How does a binder grip a surface where charged side chains outnumber greasy ones? Our site, on a metalloregulator ArsR/SmtB family transcription factor from Oscillibacter sp., sets an acidic loop beside strands bearing basic, polar and nonpolar groups. Covering it means displacing water and replacing the hydrogen bonds that water supplies.

The target sequence: MIEQRQELNRVAGYFKVLSDCSRIRILTLLLNDEYCVNDLAACLGMSKSAVSHQLRILRSECLVKSHRVGKQVFYSISDTYVQETLTAGKKHILRYFGGGSNRNE

The starting nanobody: EVQLVESGGGLVQPGGSLRLSCAASGYTDGIKIMGWYRQAPGKGREFVAAIGSRGTTVYADSVKGRFTISRDNSKNTVYLQMNSLRAEDTAVYYCAAWDRFRDYEEYWGQGTQVTVSS

Folding the sequences together gives this model.
Amino acid sequence: MIEQRQELNRVAGYFKVLSDCSRIRILTLLLNDEYCVNDLAACLGMSKSAVSHQLRILRSECLVKSHRVGKQVFYSISDTYVQETLTAGKKHILRYFGGGSNRNE
Amino acid sequence: EVQLVESGGGLVQPGGSLRLSCAASGYTDGIKIMGWYRQAPGKGREFVAAIGSRGTTVYADSVKGRFTISRDNSKNTVYLQMNSLRAEDTAVYYCAAWDRFRDYEEYWGQGTQVTVSS
């Protein structure tokens, strides 16, 4: 009971971190490649400090991981579960809000 | 498994140039960053340069402006163009790669000797 409630609180925290458009955009880029902060900032039209802030939040929930090479830090998604979660969310949205889809209500 | 094979080392005079190559083979899907380290006799391994699959480069301060790293993603090959070579560049040069699917497990080549001597 206590262990199950703690697990559910962690799951809620995970989805709370995913509930931000900037973080979703970052994660989408990281699905297929590794990026440094400068590359993410350029691709997303965000400042380097804003990207670094978002990466710190994503890292706190183990959604991304990092790898230092020389003076450069590269980021990637932590595992395939992040990819599966994003894919499931997109499929849901397309089903209910896509062009030919019915609404879920 | 990833294997790295270096080539292009040799003997060169100060001020000369060499071009190193490193080809990756095997399960390379997780290999996005490749680079070069070097080790002089009696010293530890020193970072030289690295490049990501998107072309982002990073260089050690000691080689900036003299060395250029590049890659051919279609061949999984990284190159190190070394210009204006100095005696202190004498070392064994190792290709390095990291597999992101295996928590950035490190892969190393056998090394290629670069000797800068008059």

All structures and binding outcomes here are computed estimates, untested at the bench. Numbering runs sequentially along each chain, following no antibody scheme. Every edit is to the binder, and each mutant is built on and compared with the current lead, initially this nanobody.

## Positions 33 and 50

What does I33A/A50M do to complex formation? It is predicted to be strongly disfavoured. In the current lead, I33 rests against target E34 and F74, and A50 against target V69. The mutant has no reliable pose. Alanine may leave a hollow, or methionine may crowd the valine. We keep the starting design.

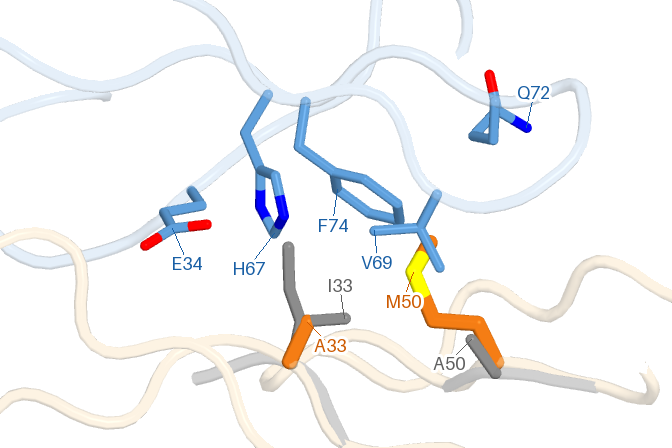
I33A/A50M is overlaid on the earlier pose near target E34, V69 and F74, with old side chains gray, new ones orange and target residues blue. Each close-up shows one of several predicted models, with close polar atoms joined by dashes; some don't hold up in repeat predictions, and the text doesn't count them.

## Positions 54 and 101

What happens to binding with R54I/F101L? It is predicted to go up. Binder R54 lies against target D33 and Y35, hydrogen bonding to the tyrosine. Isoleucine gives up that bond but touches both residues and target D39, suggesting that a branched nonpolar shape serves well even among acids. Binder K32 gains a hydrogen bond to the target N32 backbone. Position 101 makes no lasting contact either way, though it could matter indirectly. This becomes the current lead.

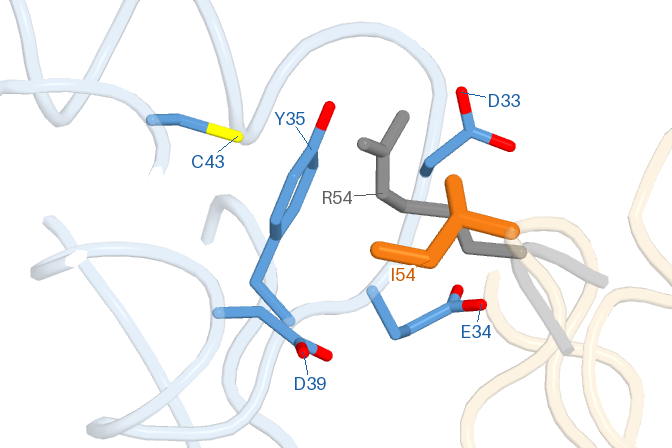
R54I is shown with target D33, Y35 and D39.

## Positions 50, 100 and 104

Will A50Y/R100M/Y104D engage the target more strongly? No, far less strongly, by prediction. Binder R100 hydrogen bonds to the target L31 backbone, and binder Y104 to target S76, while both touch target E34. No dependable pose remains. Methionine cannot supply arginine's side-chain bond, aspartate may repel the glutamate, and tyrosine may overfill position 50.

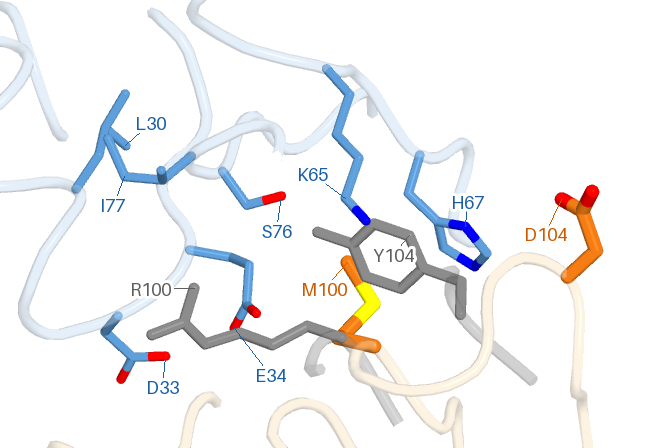
R100M and Y104D are shown with target E34, K65, H67 and S76.

## Positions 32 and 54

Is K32Y/I54Y a better, worse or equivalent binder? It is predicted to be much worse. Binder K32 meets target N32 and E34, and binder I54 fits against target D33, Y35 and D39. With two tyrosines, no convincing complex emerges, perhaps because the rings are too bulky for this loop.

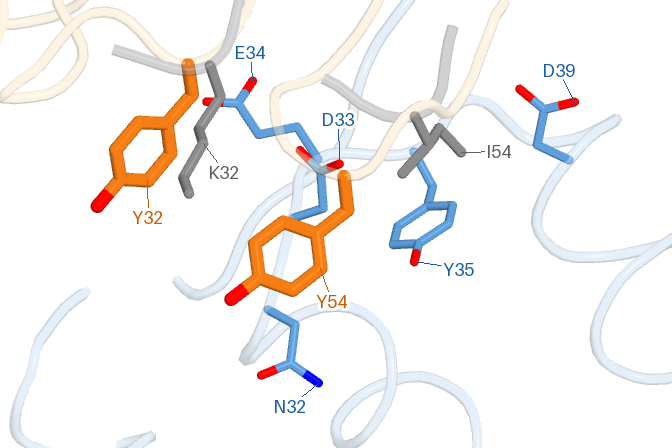
K32Y/I54Y is shown with target N32, D33, E34 and Y35.

## Positions 33 and 104

How does I33A/Y104N affect complex formation? It is predicted to be heavily disfavoured. Binder I33 covers target E34, V69 and F74, while binder Y104 lies against target E34, K65 and H67. Both edits remove packing surface, which may be why the mutant cannot be placed with confidence.

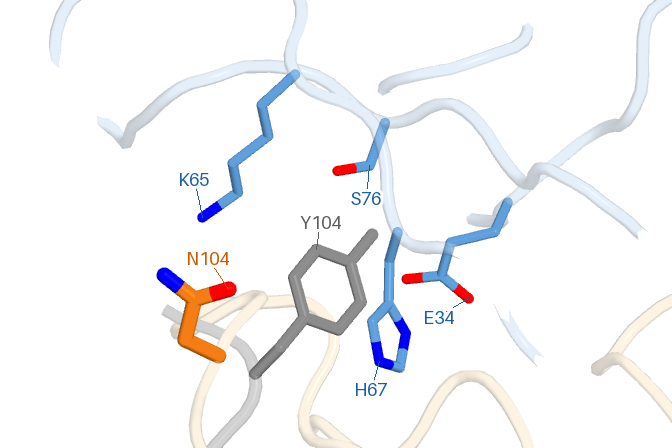
Y104N is overlaid on the earlier pose near target E34, K65, H67 and S76.

## Positions 104 and 106

Where does binding go with Y104W/E106Q? It is expected to rise. Tryptophan keeps tyrosine's contacts with target E34 and H67 and its hydrogen bond to S76, trading packing against K65 for packing against S76. Another ring with a hydrogen-bond donor seems to suit this spot. Binder K32 gains a salt bridge to target D33. Position 106 has no steady partner, though removing its charge may help near an acidic loop. Both edits enter the current lead.

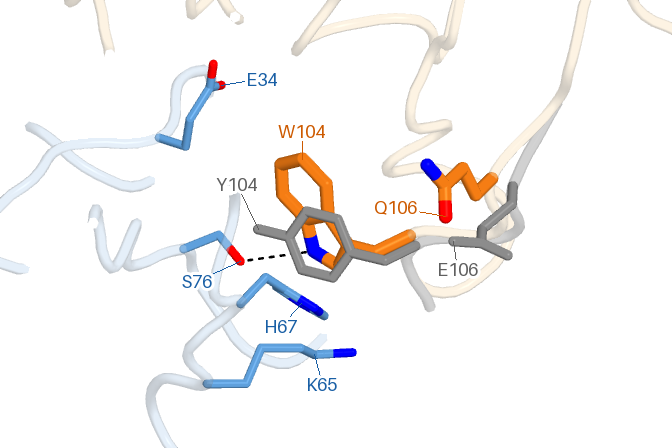
Y104W/E106Q is shown with target E34, K65, H67 and S76.

## Positions 32 and 54 again

Does K32R/I54N tighten the grip? No, the predicted grip is far weaker. Arginine keeps lysine's bonds and adds a salt bridge to target E34. Asparagine bonds to that glutamate's backbone but loses isoleucine's packing against target Y35 and D39, and binder R100 loses its bond to target L31. The new polar contacts apparently cannot repay these losses.

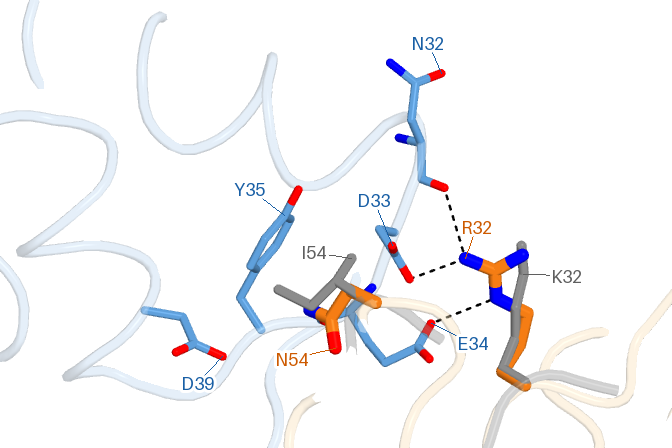
K32R/I54N is shown with target D33, E34, Y35 and D39.

## Positions 32 and 100

How does K32M/R100Y rate as a binder? Much worse, the modelling says, with no trustworthy pose. In the current lead, K32 pairs with target D33, and both basic side chains donate hydrogen bonds to the target backbone. Removing two positive charges beside the acidic loop plausibly undoes this anchoring.

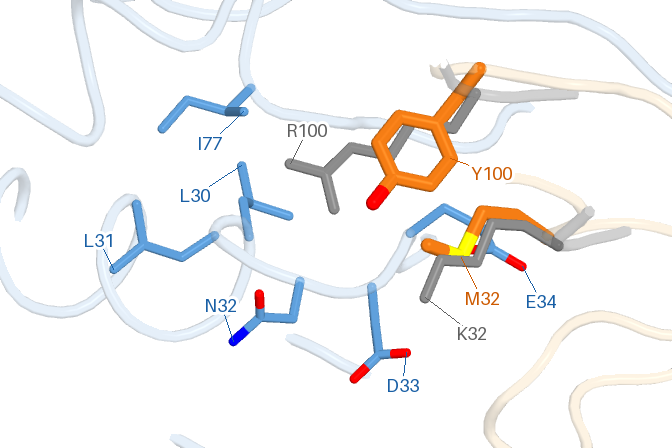
K32M/R100Y is overlaid on the earlier pose near target L31, N32, D33 and E34.

## Positions 56 and 104

Is complex formation favoured by T56M/W104L? It is predicted to be strongly disfavoured. Binder T56 hydrogen bonds to target D39 and touches F74, while binder W104 bonds to target S76. Neither new side chain can donate such a bond, which may explain why no clear pose emerges.

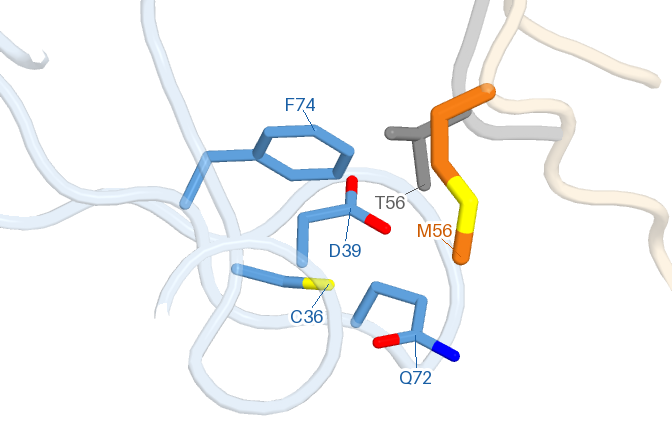
T56M is shown with target C36, D39, Q72 and F74.

## Positions 32 and 53

What becomes of binding in K32R/S53K? It is predicted to go down. Arginine again adds a salt bridge to target E34. But binder S53 hydrogen bonds to target D33 and E34, whereas lysine there finds no steady partner. An attractive charge seems little use on a side chain too long for the spot.

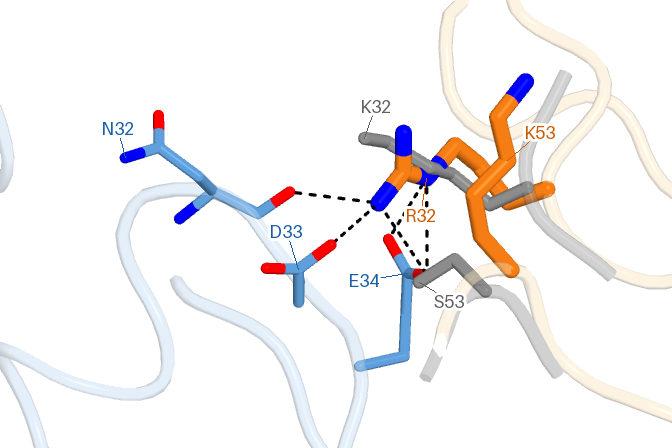
K32R/S53K is shown with target N32, D33 and E34.

## Positions 33, 53 and 103

Will I33L/S53A/D103G hold the target more firmly? No, we expect a far weaker hold. Leucine retains isoleucine's contacts with target E34 and F74 and adds V69. Alanine, however, loses serine's side-chain bonds to target D33 and E34, and glycine loses the salt bridge to target K65. Those losses, or a floppier CDR3, may outweigh the added packing.

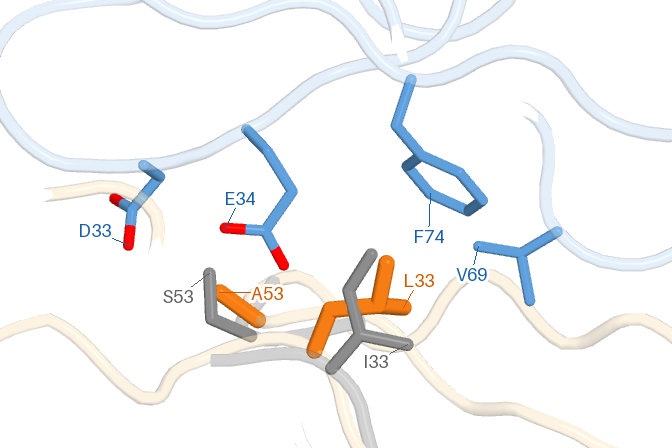
I33L and S53A are shown with target D33, E34, V69 and F74.

## Positions 32, 103 and 104

Is K32R/D103Q/W104Y better, worse or equivalent? It is a better binder, by prediction. Arginine keeps the bond to the target N32 backbone and lies along D33 and E34. Tyrosine keeps the bond to target S76 and adds bonds to the backbone of K65 and S66. Glutamine only grazes target K65 and S78, and the salt bridges from binder positions 32 and 103 both vanish. Close fit may outweigh charge pairing here, though no single edit can take the credit. All three join the current lead.

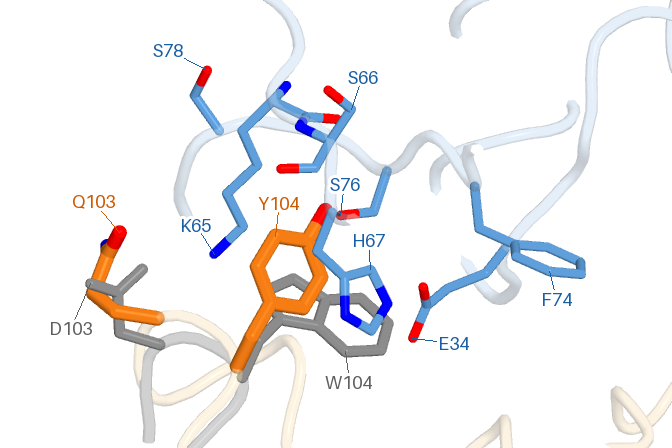
D103Q and W104Y are shown with target K65, S66, H67, S76 and S78.

## Positions 58 and 100

What does V58P/R100H mean for complex formation? It is predicted to be greatly disfavoured. Proline still touches target Q72 and F74, and histidine keeps arginine's contacts except target N32. Binder I54 and T56 lose packing against target D39. These modest changes hardly explain so large a drop, although proline may distort the binder's backbone.

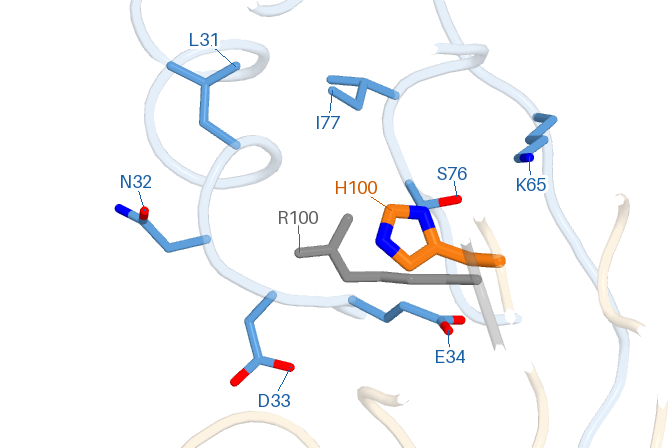
R100H is shown with target N32, E34, K65 and S76.

## Positions 32, 54 and 100

What happens to binding with R32E/I54A/R100N? It is expected to plummet, and no credible pose survives. Both binder arginines lie against target E34, so removing them and adding an acid may turn attraction into repulsion. Alanine also offers less surface than isoleucine to target D33, Y35 and D39.

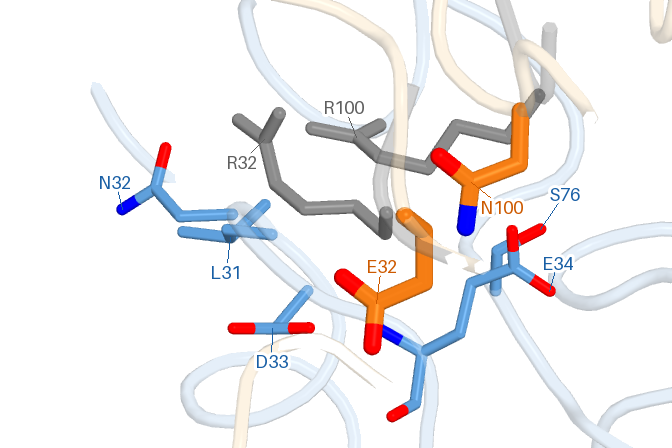
R32E and R100N are overlaid on the earlier pose near target N32, D33 and E34.

## Positions 53 and 104

Will S53V/Y104I strengthen engagement? No, engagement is predicted to weaken greatly. Valine touches target D33 but cannot make serine's hydrogen bond. Isoleucine holds none of tyrosine's contacts with target K65, S66, H67 and S76. Greasiness alone seems a poor match for these polar partners.

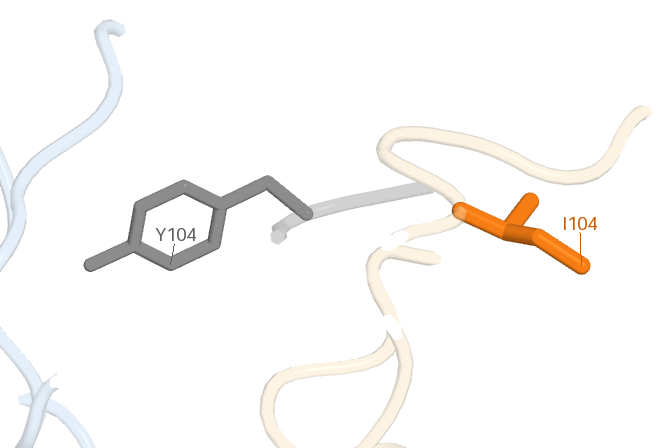
Y104I is shown with the old binder laid onto the new pose, with no target residue near enough to draw.

## Positions 56 and 100

How should we rate T56Y/R100N? It is predicted to be a much worse binder, and its pose is uncertain. Binder T56 tucks against target F74 and bonds to D39, in a space that may be too tight for tyrosine. Asparagine lacks the reach and charge that binder R100 brings to target N32, E34 and S76.

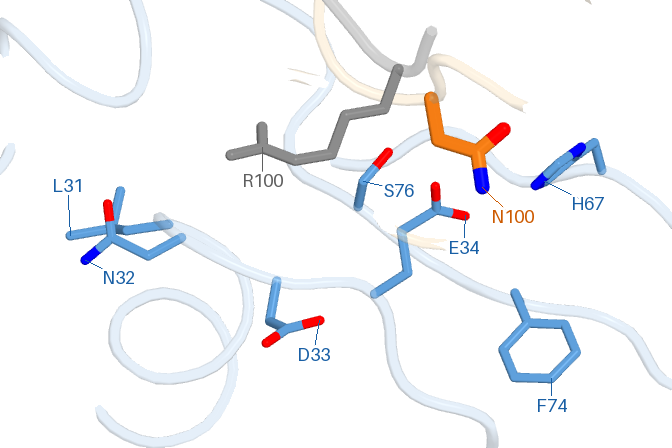
R100N is overlaid on the earlier pose near target N32, E34 and S76.

## Positions 58 and 104

What does V58S/Y104A do to complex formation? As modelled, it is strongly disfavoured. Binder V58 sits against target Q72 and F74, whereas serine only brushes the target from V69 to Q72. Alanine loses tyrosine's whole network. Both replacements appear too small to fill their places.

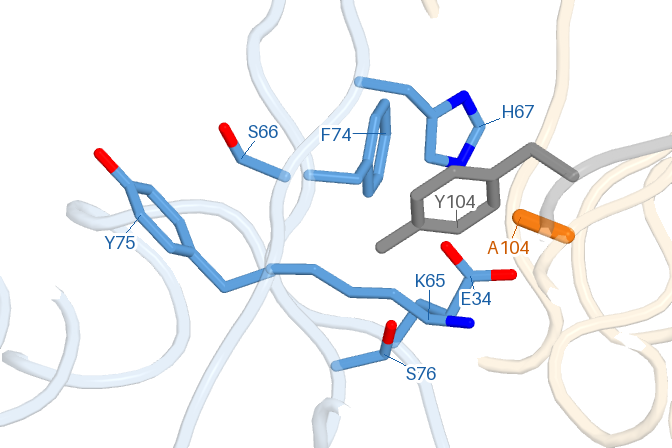
Y104A is shown with target K65, S66, H67 and S76.

## Positions 100 and 104

Which way does binding move with R100G/Y104L? It is expected to fall steeply, with no reliable pose. Glycine removes the side chain lying along target N32 and E34 and may loosen CDR3. Leucine has no hydroxyl to offer target S76 or the backbone of K65 and S66.

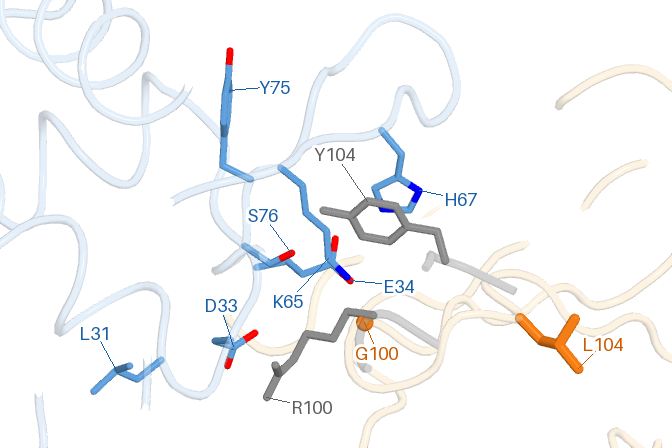
R100G/Y104L is overlaid on the earlier pose near target E34, K65, H67 and S76.

## Positions 50 and 54

Will A50K/I54R engage the target more strongly? No, far less strongly, by prediction, and the complex cannot be confidently placed. Binder A50 only grazes target V69, while binder I54 rests on target D33, Y35 and D39. Arginine at 54 is compatible with a pose in the starting design, so suspicion falls on lysine, which may force a long, charged chain against the valine.

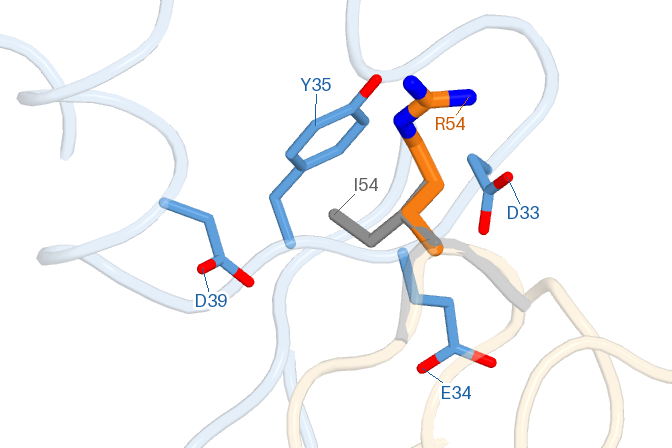
I54R is overlaid on the earlier pose near target D33, E34, Y35 and D39.

## What the site asks for

The best design is the K32R/D103Q/W104Y mutant, predicted to bind far better than the start, through an interface modelled with moderate confidence. It differs from the start by K32R/R54I/F101L/D103Q/E106Q, with position 104 back at tyrosine.

Its sequence: EVQLVESGGGLVQPGGSLRLSCAASGYTDGIRIMGWYRQAPGKGREFVAAIGSIGTTVYADSVKGRFTISRDNSKNTVYLQMNSLRAEDTAVYYCAAWDRLRQYEQYWGQGTQVTVSS

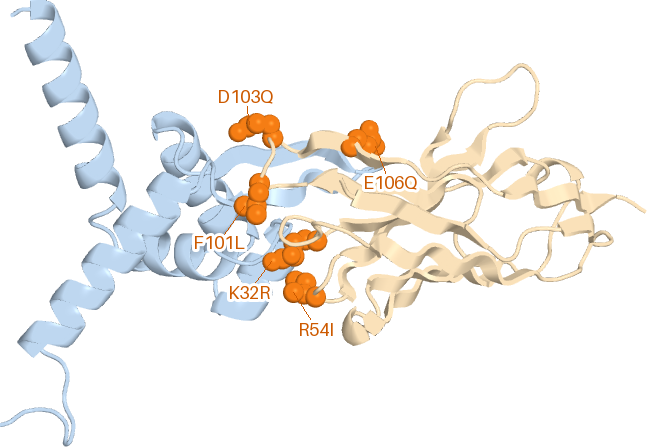
The final complex is shown with the target pale blue, the binder pale orange and side chains that differ from the start as orange spheres.

So what does this target want? Because the edits come in groups, each preference is an inference. Beside the acidic loop, the predictions favour a basic side chain at binder position 32, arginine at 100 and a small hydrogen-bond donor, serine, at 53. They favour isoleucine at 54 against target Y35 and D39, and threonine at 56 bonding to that aspartate. Over the strands, they favour branched nonpolar residues at binder positions 33 and 58, a small residue at 50, and a hydrogen-bonding aromatic, tyrosine or tryptophan, at 104 against target H67 and S76. Binder F47, D61 and W98 also make contacts but remain unvaried.

And what should we avoid? The predictions disfavour mutants that strip positive charge from 32 or 100, add bulk at 50, 53 or 56, shrink 33 or 58, or take the ring away from 104.